# A minibinder against SarZ, one side chain at a time

Let's begin with a tryptophan. Its broad indole ring projects from a helix of our target, SarZ, an HTH-type transcriptional regulator from Bacillota. Across that surface lies a 76-residue minibinder, making contact through its second and third helices and the loop between them.

Here is the target: MMEEKFSILINLLWERCIKNLNNILTEDEANKFSNNDYYYLLVIQSLQKPNLSLIAEKLSLTKPAVSVIVRKLMNMNLITKVQSVEDKRVFIVELTEKGSNILSGDRSIYKWVTDNMADIVDKEEDLKIIEKIIFGLVERLEGMNE

And here is the starting binder: SLDKKHKKFKKELKKELKEYGVPEDAQETFLKMADKSFKRFKKKVKKSPEFQFNKFKQLLMFFAAIFAAIVKKKKK

Backbone model:
Amino acid sequence: MMEEKFSILINLLWERCIKNLNNILTEDEANKFSNNDYYYLLVIQSLQKPNLSLIAEKLSLTKPAVSVIVRKLMNMNLITKVQSVEDKRVFIVELTEKGSNILSGDRSIYKWVTDNMADIVDKEEDLKIIEKIIFGLVERLEGMNE
Amino acid sequence: SLDKKHKKFKKELKKELKEYGVPEDAQETFLKMADKSFKRFKKKVKKSPEFQFNKFKQLLMFFAAIFAAIVKKKKK
Repeated sequence: MMEEKFSILINLLWERCIKNLNNILTEDEANKFSNNDYYYLLVIQSLQKPNLSLIAEKLSLTKPAVSVIVRKLMNMNLITKVQSVEDKRVFIVELTEKGSNILSGDRSIYKWVTDNMADIVDKEEDLKIIEKIIFGLVERLEGMNE
Repeated sequence: SLDKKHKKFKKELKKELKEYGVPEDAQETFLKMADKSFKRFKKKVKKSPEFQFNKFKQLLMFFAAIFAAIVKKKKK
């Protein structure tokens, strides 16, 4: 019983992650978007408007390799590249709203889980707490069914 | 293959649960839930299976941490 409900819960959450991504990316973009691309967005976000040299240093890649990555992400409208006012040979990279939404979409699912756990869990037995969490989240996700 | 990736990931899950102090029988309980979840995932995954499996793994690890925290609360 708990194993089946947990299996349903995990797959409902996983499907929600994919649905959020597909609402942001076209089908062609989603087929080309890799785990490395996701990681590159995280790095660019954390560095806050980095130039290409800083991205290359952080990723331990060459600048030509970073240029290829940046071009791919720009073609998907996930980042923008802006020429520096101070040095026209320097480019600064930042996430678009589309690129930022990919990252925030995942965070919102994990936040949803933790927020709802506080509403569901009642102090009884530890094993029953696990069951209540899983069962309650399944009900809430199915109630939100599109 | 996804089967090989899941088998390797299960070893990582068991190691993390053990390091977090989860008893062996509870470790096995969580691993059974992970297996059932993977069987359902494998039937549903269609495109970009490596990318989607990484999302699936992240969710499993997240719930492994929750499971471990709940099991530790029993010790009061």

Every structure and binding effect we discuss is computed, with nothing measured at the bench. Our tryptophan is the target's Trp14. Each mutation is made in the best binder so far, which I call the template.

## 1. F41T

F41T is a predicted gain for binding. On helix 2, threonine rests against the target's Trp14, as phenylalanine did. Backbone hydrogen bonds to the target's Ser7 and Asn11 disappear, while the binder's Lys44 gains a hydrogen bond to Asn11. Perhaps the smaller side chain lets the helix settle more comfortably. This design becomes our template.

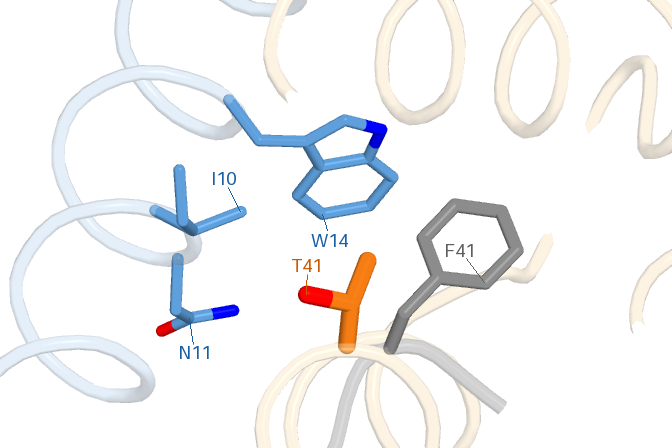
F41T beside target Ile10, Asn11 and Trp14, with the old side chain gray, the new one orange and target residues blue. Dashes in these pictures mark polar contacts in a single prediction; the description keeps to bonds found in a majority of the models.

## 2. E50A

Versus the template, E50A is predicted to be the weaker binder. Both side chains, on helix 3, only graze the target's Asn35, but the binder's neighboring Phe51 loses contact with target Ser34. The cost may therefore be indirect. We keep glutamate.

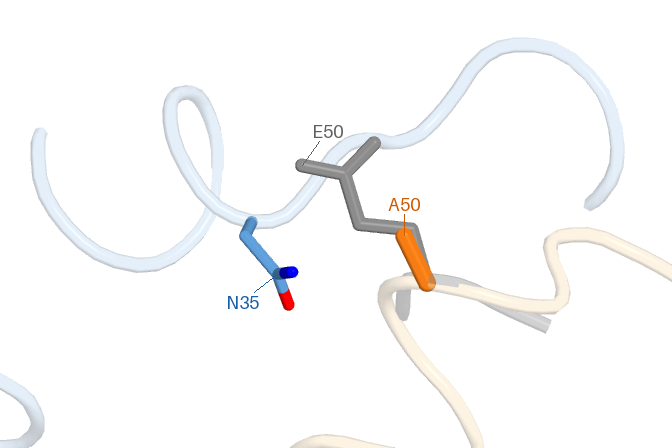
E50A near target Asn35.

## 3. K36A

Introducing K36A leaves the modelled affinity about unchanged. On helix 2, lysine lies along the target's Glu3, Glu4 and Ser7, forming a salt bridge with Glu4. Alanine merely brushes Glu3 and Ser7, so that charge pair seems dispensable. The template stays.

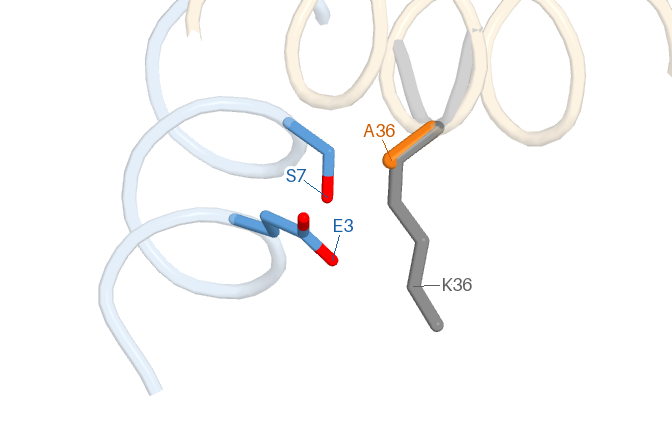
K36A with target Glu3 and Ser7, the old binder laid onto the new pose.

## 4. N54S

With N54S, we expect much looser binding. Asparagine on helix 3 sits against the target's Asn35 and hydrogen-bonds to it. Serine may be too short to do the same, but this design cannot be placed reliably on the target, so we have no new contacts to inspect. Asparagine remains.

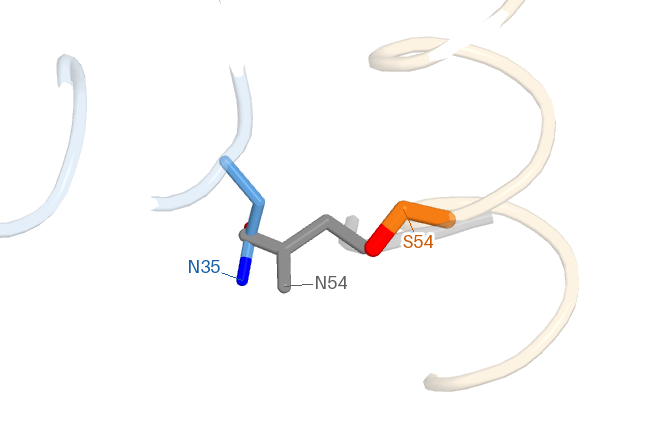
N54S beside target Asn35.

## 5. F30H

F30H is a large loss for predicted binding. The binder's Phe30, on helix 2, meets the target's Phe6, whereas with histidine the whole binding arrangement becomes uncertain. A smaller, more polar ring plausibly suits this oily patch poorly, and we leave the mutation behind.

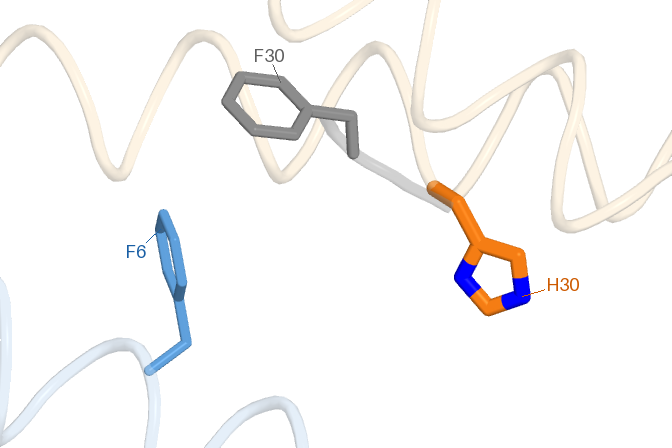
F30H with target Phe6, the variant laid onto the earlier design's pose.

## 6. F51Q

Compared with the template, F51Q is computed to bind about equally well. Phenylalanine, early in helix 3, touches the target's Leu21, Phe33, Ser34, Asn35 and Tyr38. Glutamine retains only Leu21 and adds Ala30.

Elsewhere, the binder's loop loses polar links to target Glu27 and Ala30, while helix 3 gains contacts with target Cys17 and a hydrogen bond to Asn35. These exchanges may roughly cancel. We stay with phenylalanine.

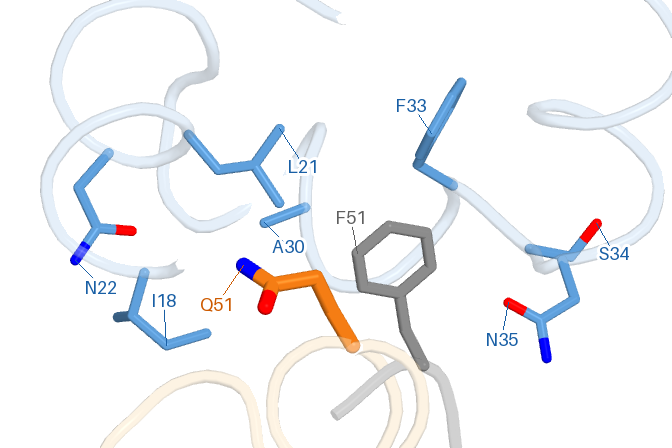
F51Q among target residues including Leu21, Ala30, Phe33, Ser34 and Asn35.

## 7. R40E

Putting R40E into the binder makes little difference to its predicted affinity. Arginine on helix 2 forms a salt bridge with the target's Glu4 and a hydrogen bond with Ser7. Glutamate gives up both and just skims Ser7 and Asn11. Exposed polar contacts compete with water, which may explain why the charge reversal is tolerated. The template is unchanged.

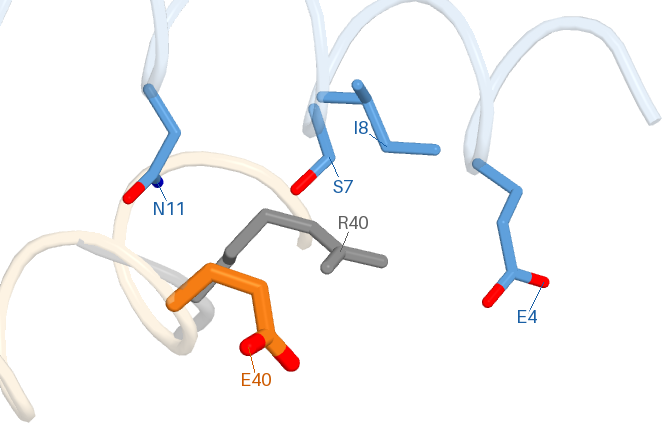
R40E with target Glu4, Ser7, Ile8 and Asn11.

## 8. S48N

The S48N design is expected to bind more tightly than the template. In the binder's loop, serine hydrogen-bonds to the backbone of target Ala30. Asparagine keeps that bond, adds another to the backbone of Phe33, and leans on Asn31. Its longer amide apparently bridges the target's helix end and adjoining loop. Our template now carries F41T and S48N.

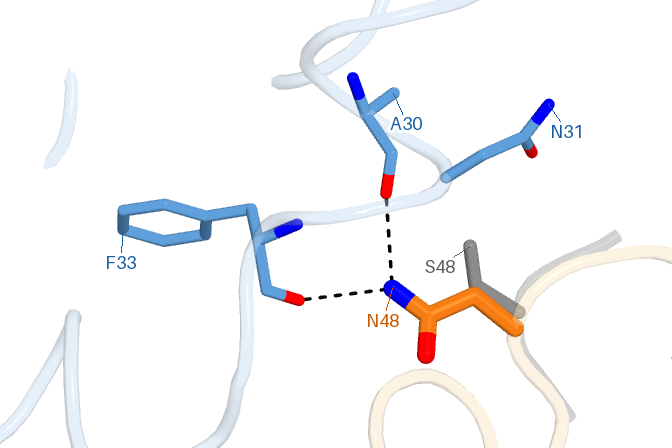
S48N beside target Ala30, Asn31 and Phe33.

## 9. K36A

On this new template, K36A is predicted to be binding-neutral. Alanine retains only the target's Glu3, and both binder positions 36 and 40 lose their salt bridges to Glu4. Far away, helix 3 gains contacts with target Asp126. Again the lysine looks optional, though we keep it.

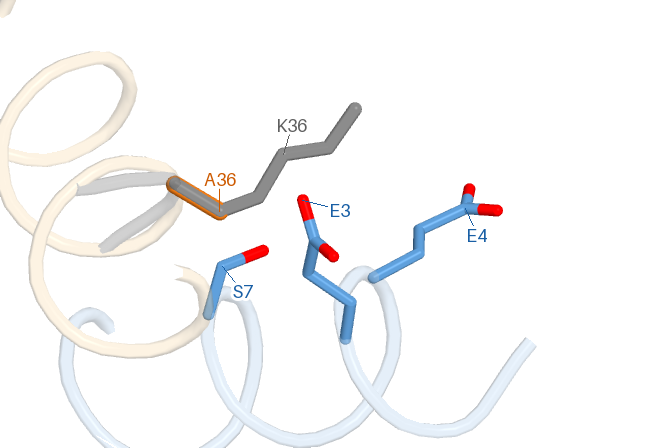
K36A near target Glu3, Glu4 and Ser7.

## 10. F51N

Against the template, F51N is modelled as a far weaker binder. Asparagine trades all the ring's packing for a hydrogen bond to the backbone of target Ala30, and the binder's Asn48 loses its bond to target Phe33.

Recall that glutamine, one carbon longer, still reaches the target's Leu21. That reach may be the difference, although the two mutations sit on different templates. Phenylalanine stays.

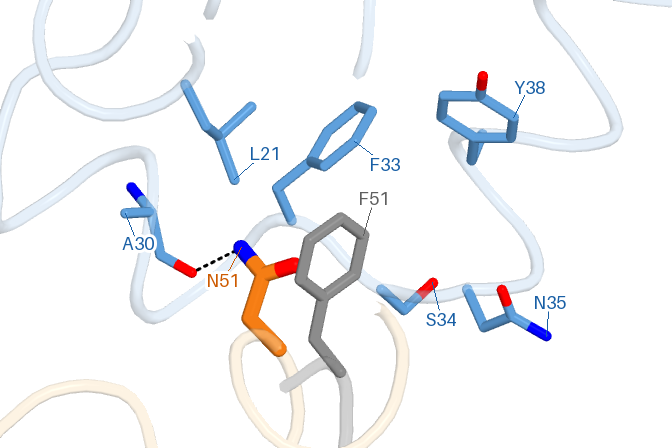
F51N with target Leu21, Ala30, Phe33, Ser34, Asn35 and Tyr38.

## 11. F62L

F62L is a major loss for computed binding. On helix 3, phenylalanine spans the target's Tyr110, Val113 and Thr114. Leucine misses Thr114, and the binder's Leu59 loses its backbone hydrogen bond to target Tyr110. Being hydrophobic seems insufficient here, so we retain the ring.

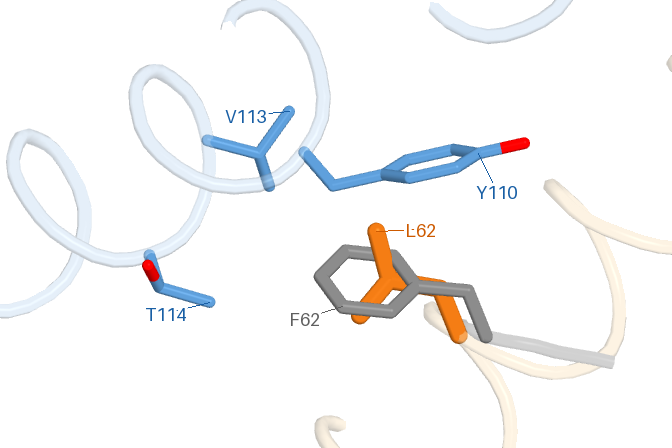
F62L against target Tyr110, Val113 and Thr114.

## 12. F62T

Next to the template, F62T is predicted to be much the weaker binder. Of the ring's target partners, small, polar threonine keeps only Tyr110, and the same backbone hydrogen bond disappears. Both replacements suggest that this surface needs a broad aromatic side chain. The template stands.

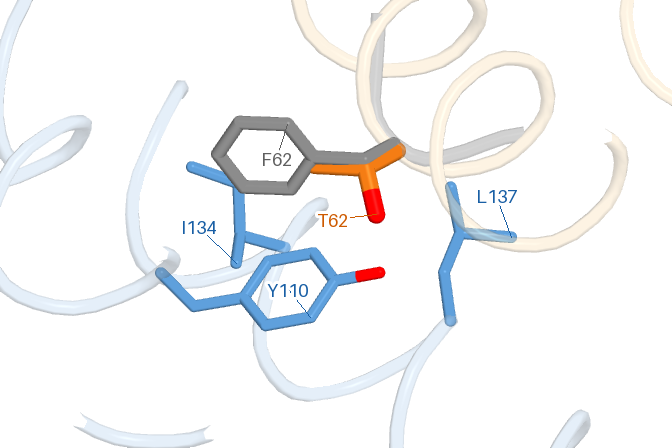
F62T with target Tyr110, Ile134 and Leu137, the old binder laid onto the new pose.

## 13. I70V

Introducing I70V leaves the expected affinity much as it is. Late in helix 3, isoleucine contacts the target's Ile130 and Ile133, while valine meets Asp126, Ile129 and Ile130. The shorter branched side chain seems to find comparable packing nearby. We do not carry it forward.

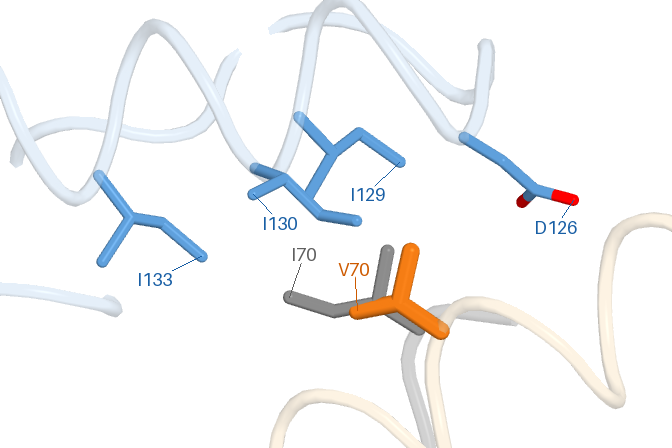
I70V among target Asp126, Ile129, Ile130 and Ile133.

## 14. K32W

For K32W, the prediction is far looser binding. Lysine on helix 2 hardly reaches the target's Glu3, and the tryptophan design yields no trustworthy placement. The contacts do not explain a loss this large. We keep lysine.

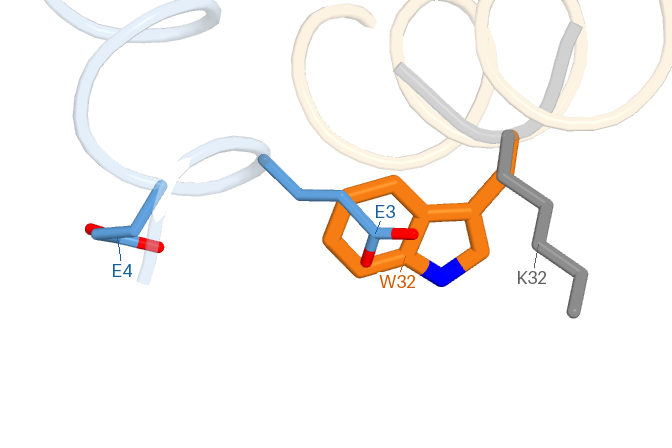
K32W near target Glu3 and Glu4, the variant laid onto the earlier design's pose.

## 15. K74R

K74R is neutral for modelled binding. At the end of helix 3, lysine already touches the target's Asp126, and arginine adds a salt bridge and a backbone hydrogen bond to it. Such bonds may be worth little near a chain end, where helices often fray. Our template stays as it is.

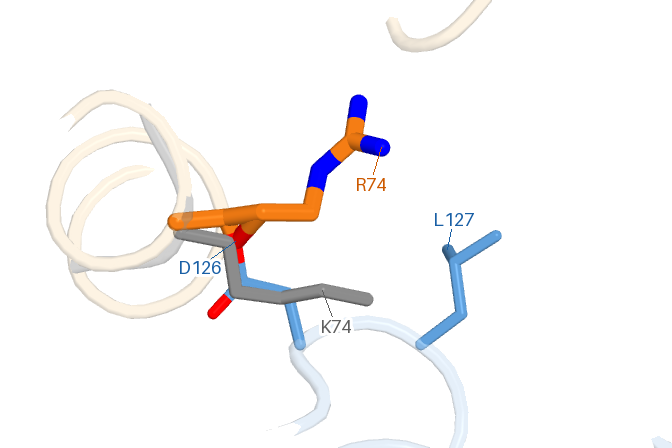
K74R beside target Asp126 and Leu127.

## 16. Q52W

Relative to the template, Q52W is expected to bind more weakly. Glutamine on helix 3 contacts the target's Trp14 and Ile18, with a backbone hydrogen bond to Trp14. Tryptophan preserves all this and also reaches Cys17 and Leu21. Its bulk might strain the fit, but the contacts alone offer no explanation. Glutamine remains.

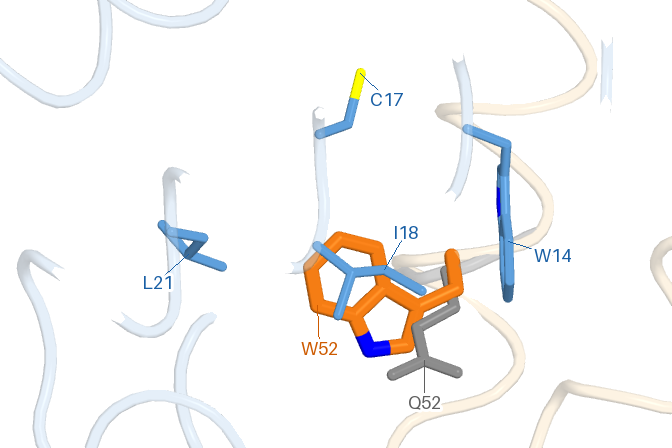
Q52W with target Trp14, Cys17, Ile18 and Leu21.

## 17. K47Y

Bringing K47Y into the binder's loop leaves predicted affinity essentially level. Tyrosine preserves lysine's contact with the target's Asn31 but gives up the salt bridge to Glu27, suggesting another dispensable charge pair. We keep the template.

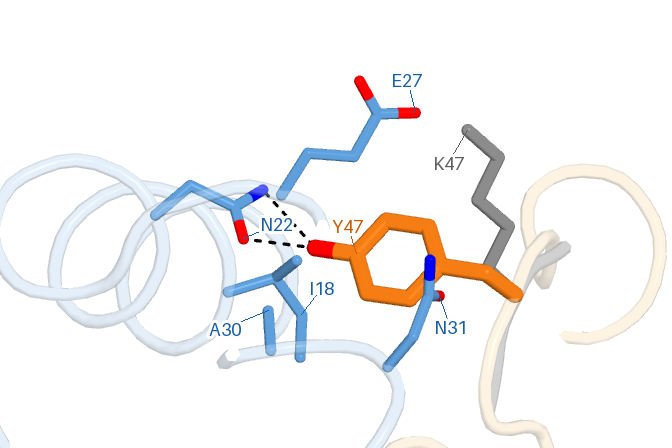
K47Y near target residues including Glu27, Ala30 and Asn31.

## 18. K36E

K36E is computed to bind on par with the template. Glutamate touches only the target's Glu3, and the salt bridges from binder positions 36 and 40 to target Glu4 vanish. As with alanine, positive charge appears unnecessary here. The mutation is not adopted.

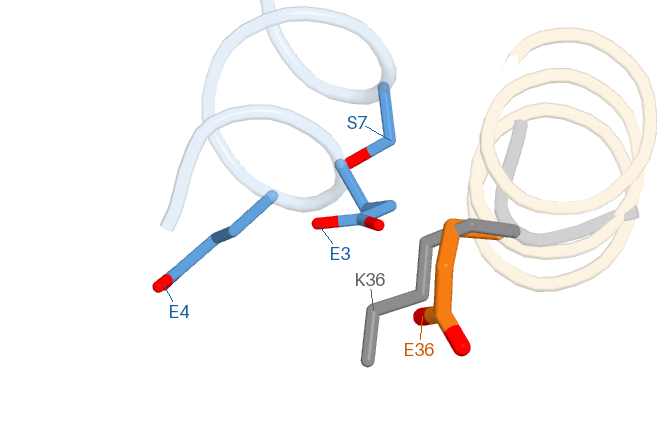
K36E beside target Glu3, Glu4 and Ser7.

## What SarZ wants from a binder

Our best design combines F41T and S48N. It is predicted to bind far better than the starting binder, with a confidently modelled interface.

Here is its sequence: SLDKKHKKFKKELKKELKEYGVPEDAQETFLKMADKSFKRTKKKVKKNPEFQFNKFKQLLMFFAAIFAAIVKKKKK

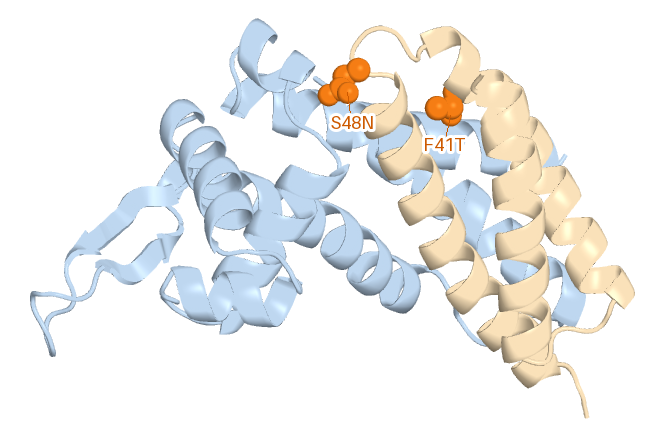
The final complex, with the target pale blue, the binder pale orange and the F41T and S48N side chains as orange spheres.

The predictions favor aromatic side chains at binder position 30, against target Phe6, and at position 62, across target Tyr110, Val113 and Thr114. The binder's Leu59 and Phe63 also fill this hydrophobic interface, though neither is tested by mutation. Beside the target's Trp14, they favor moderate size, with threonine over phenylalanine at 41 and glutamine over tryptophan at 52.

Along the target's loop, they favor hydrogen-bonding asparagines at binder positions 48 and 54, and a side chain at 51 long enough to reach target Leu21. Binder positions 36, 40, 47, 70 and 74 tolerate the mutations tried, and individual salt bridges there seem to matter little.

On these predictions, avoid shrinking the rings at 30 and 62, or using side chains as short as asparagine at 51 and serine at 54. Avoid alanine at 50 and tryptophan at 32 as well, since a position with little target contact can still be costly to change.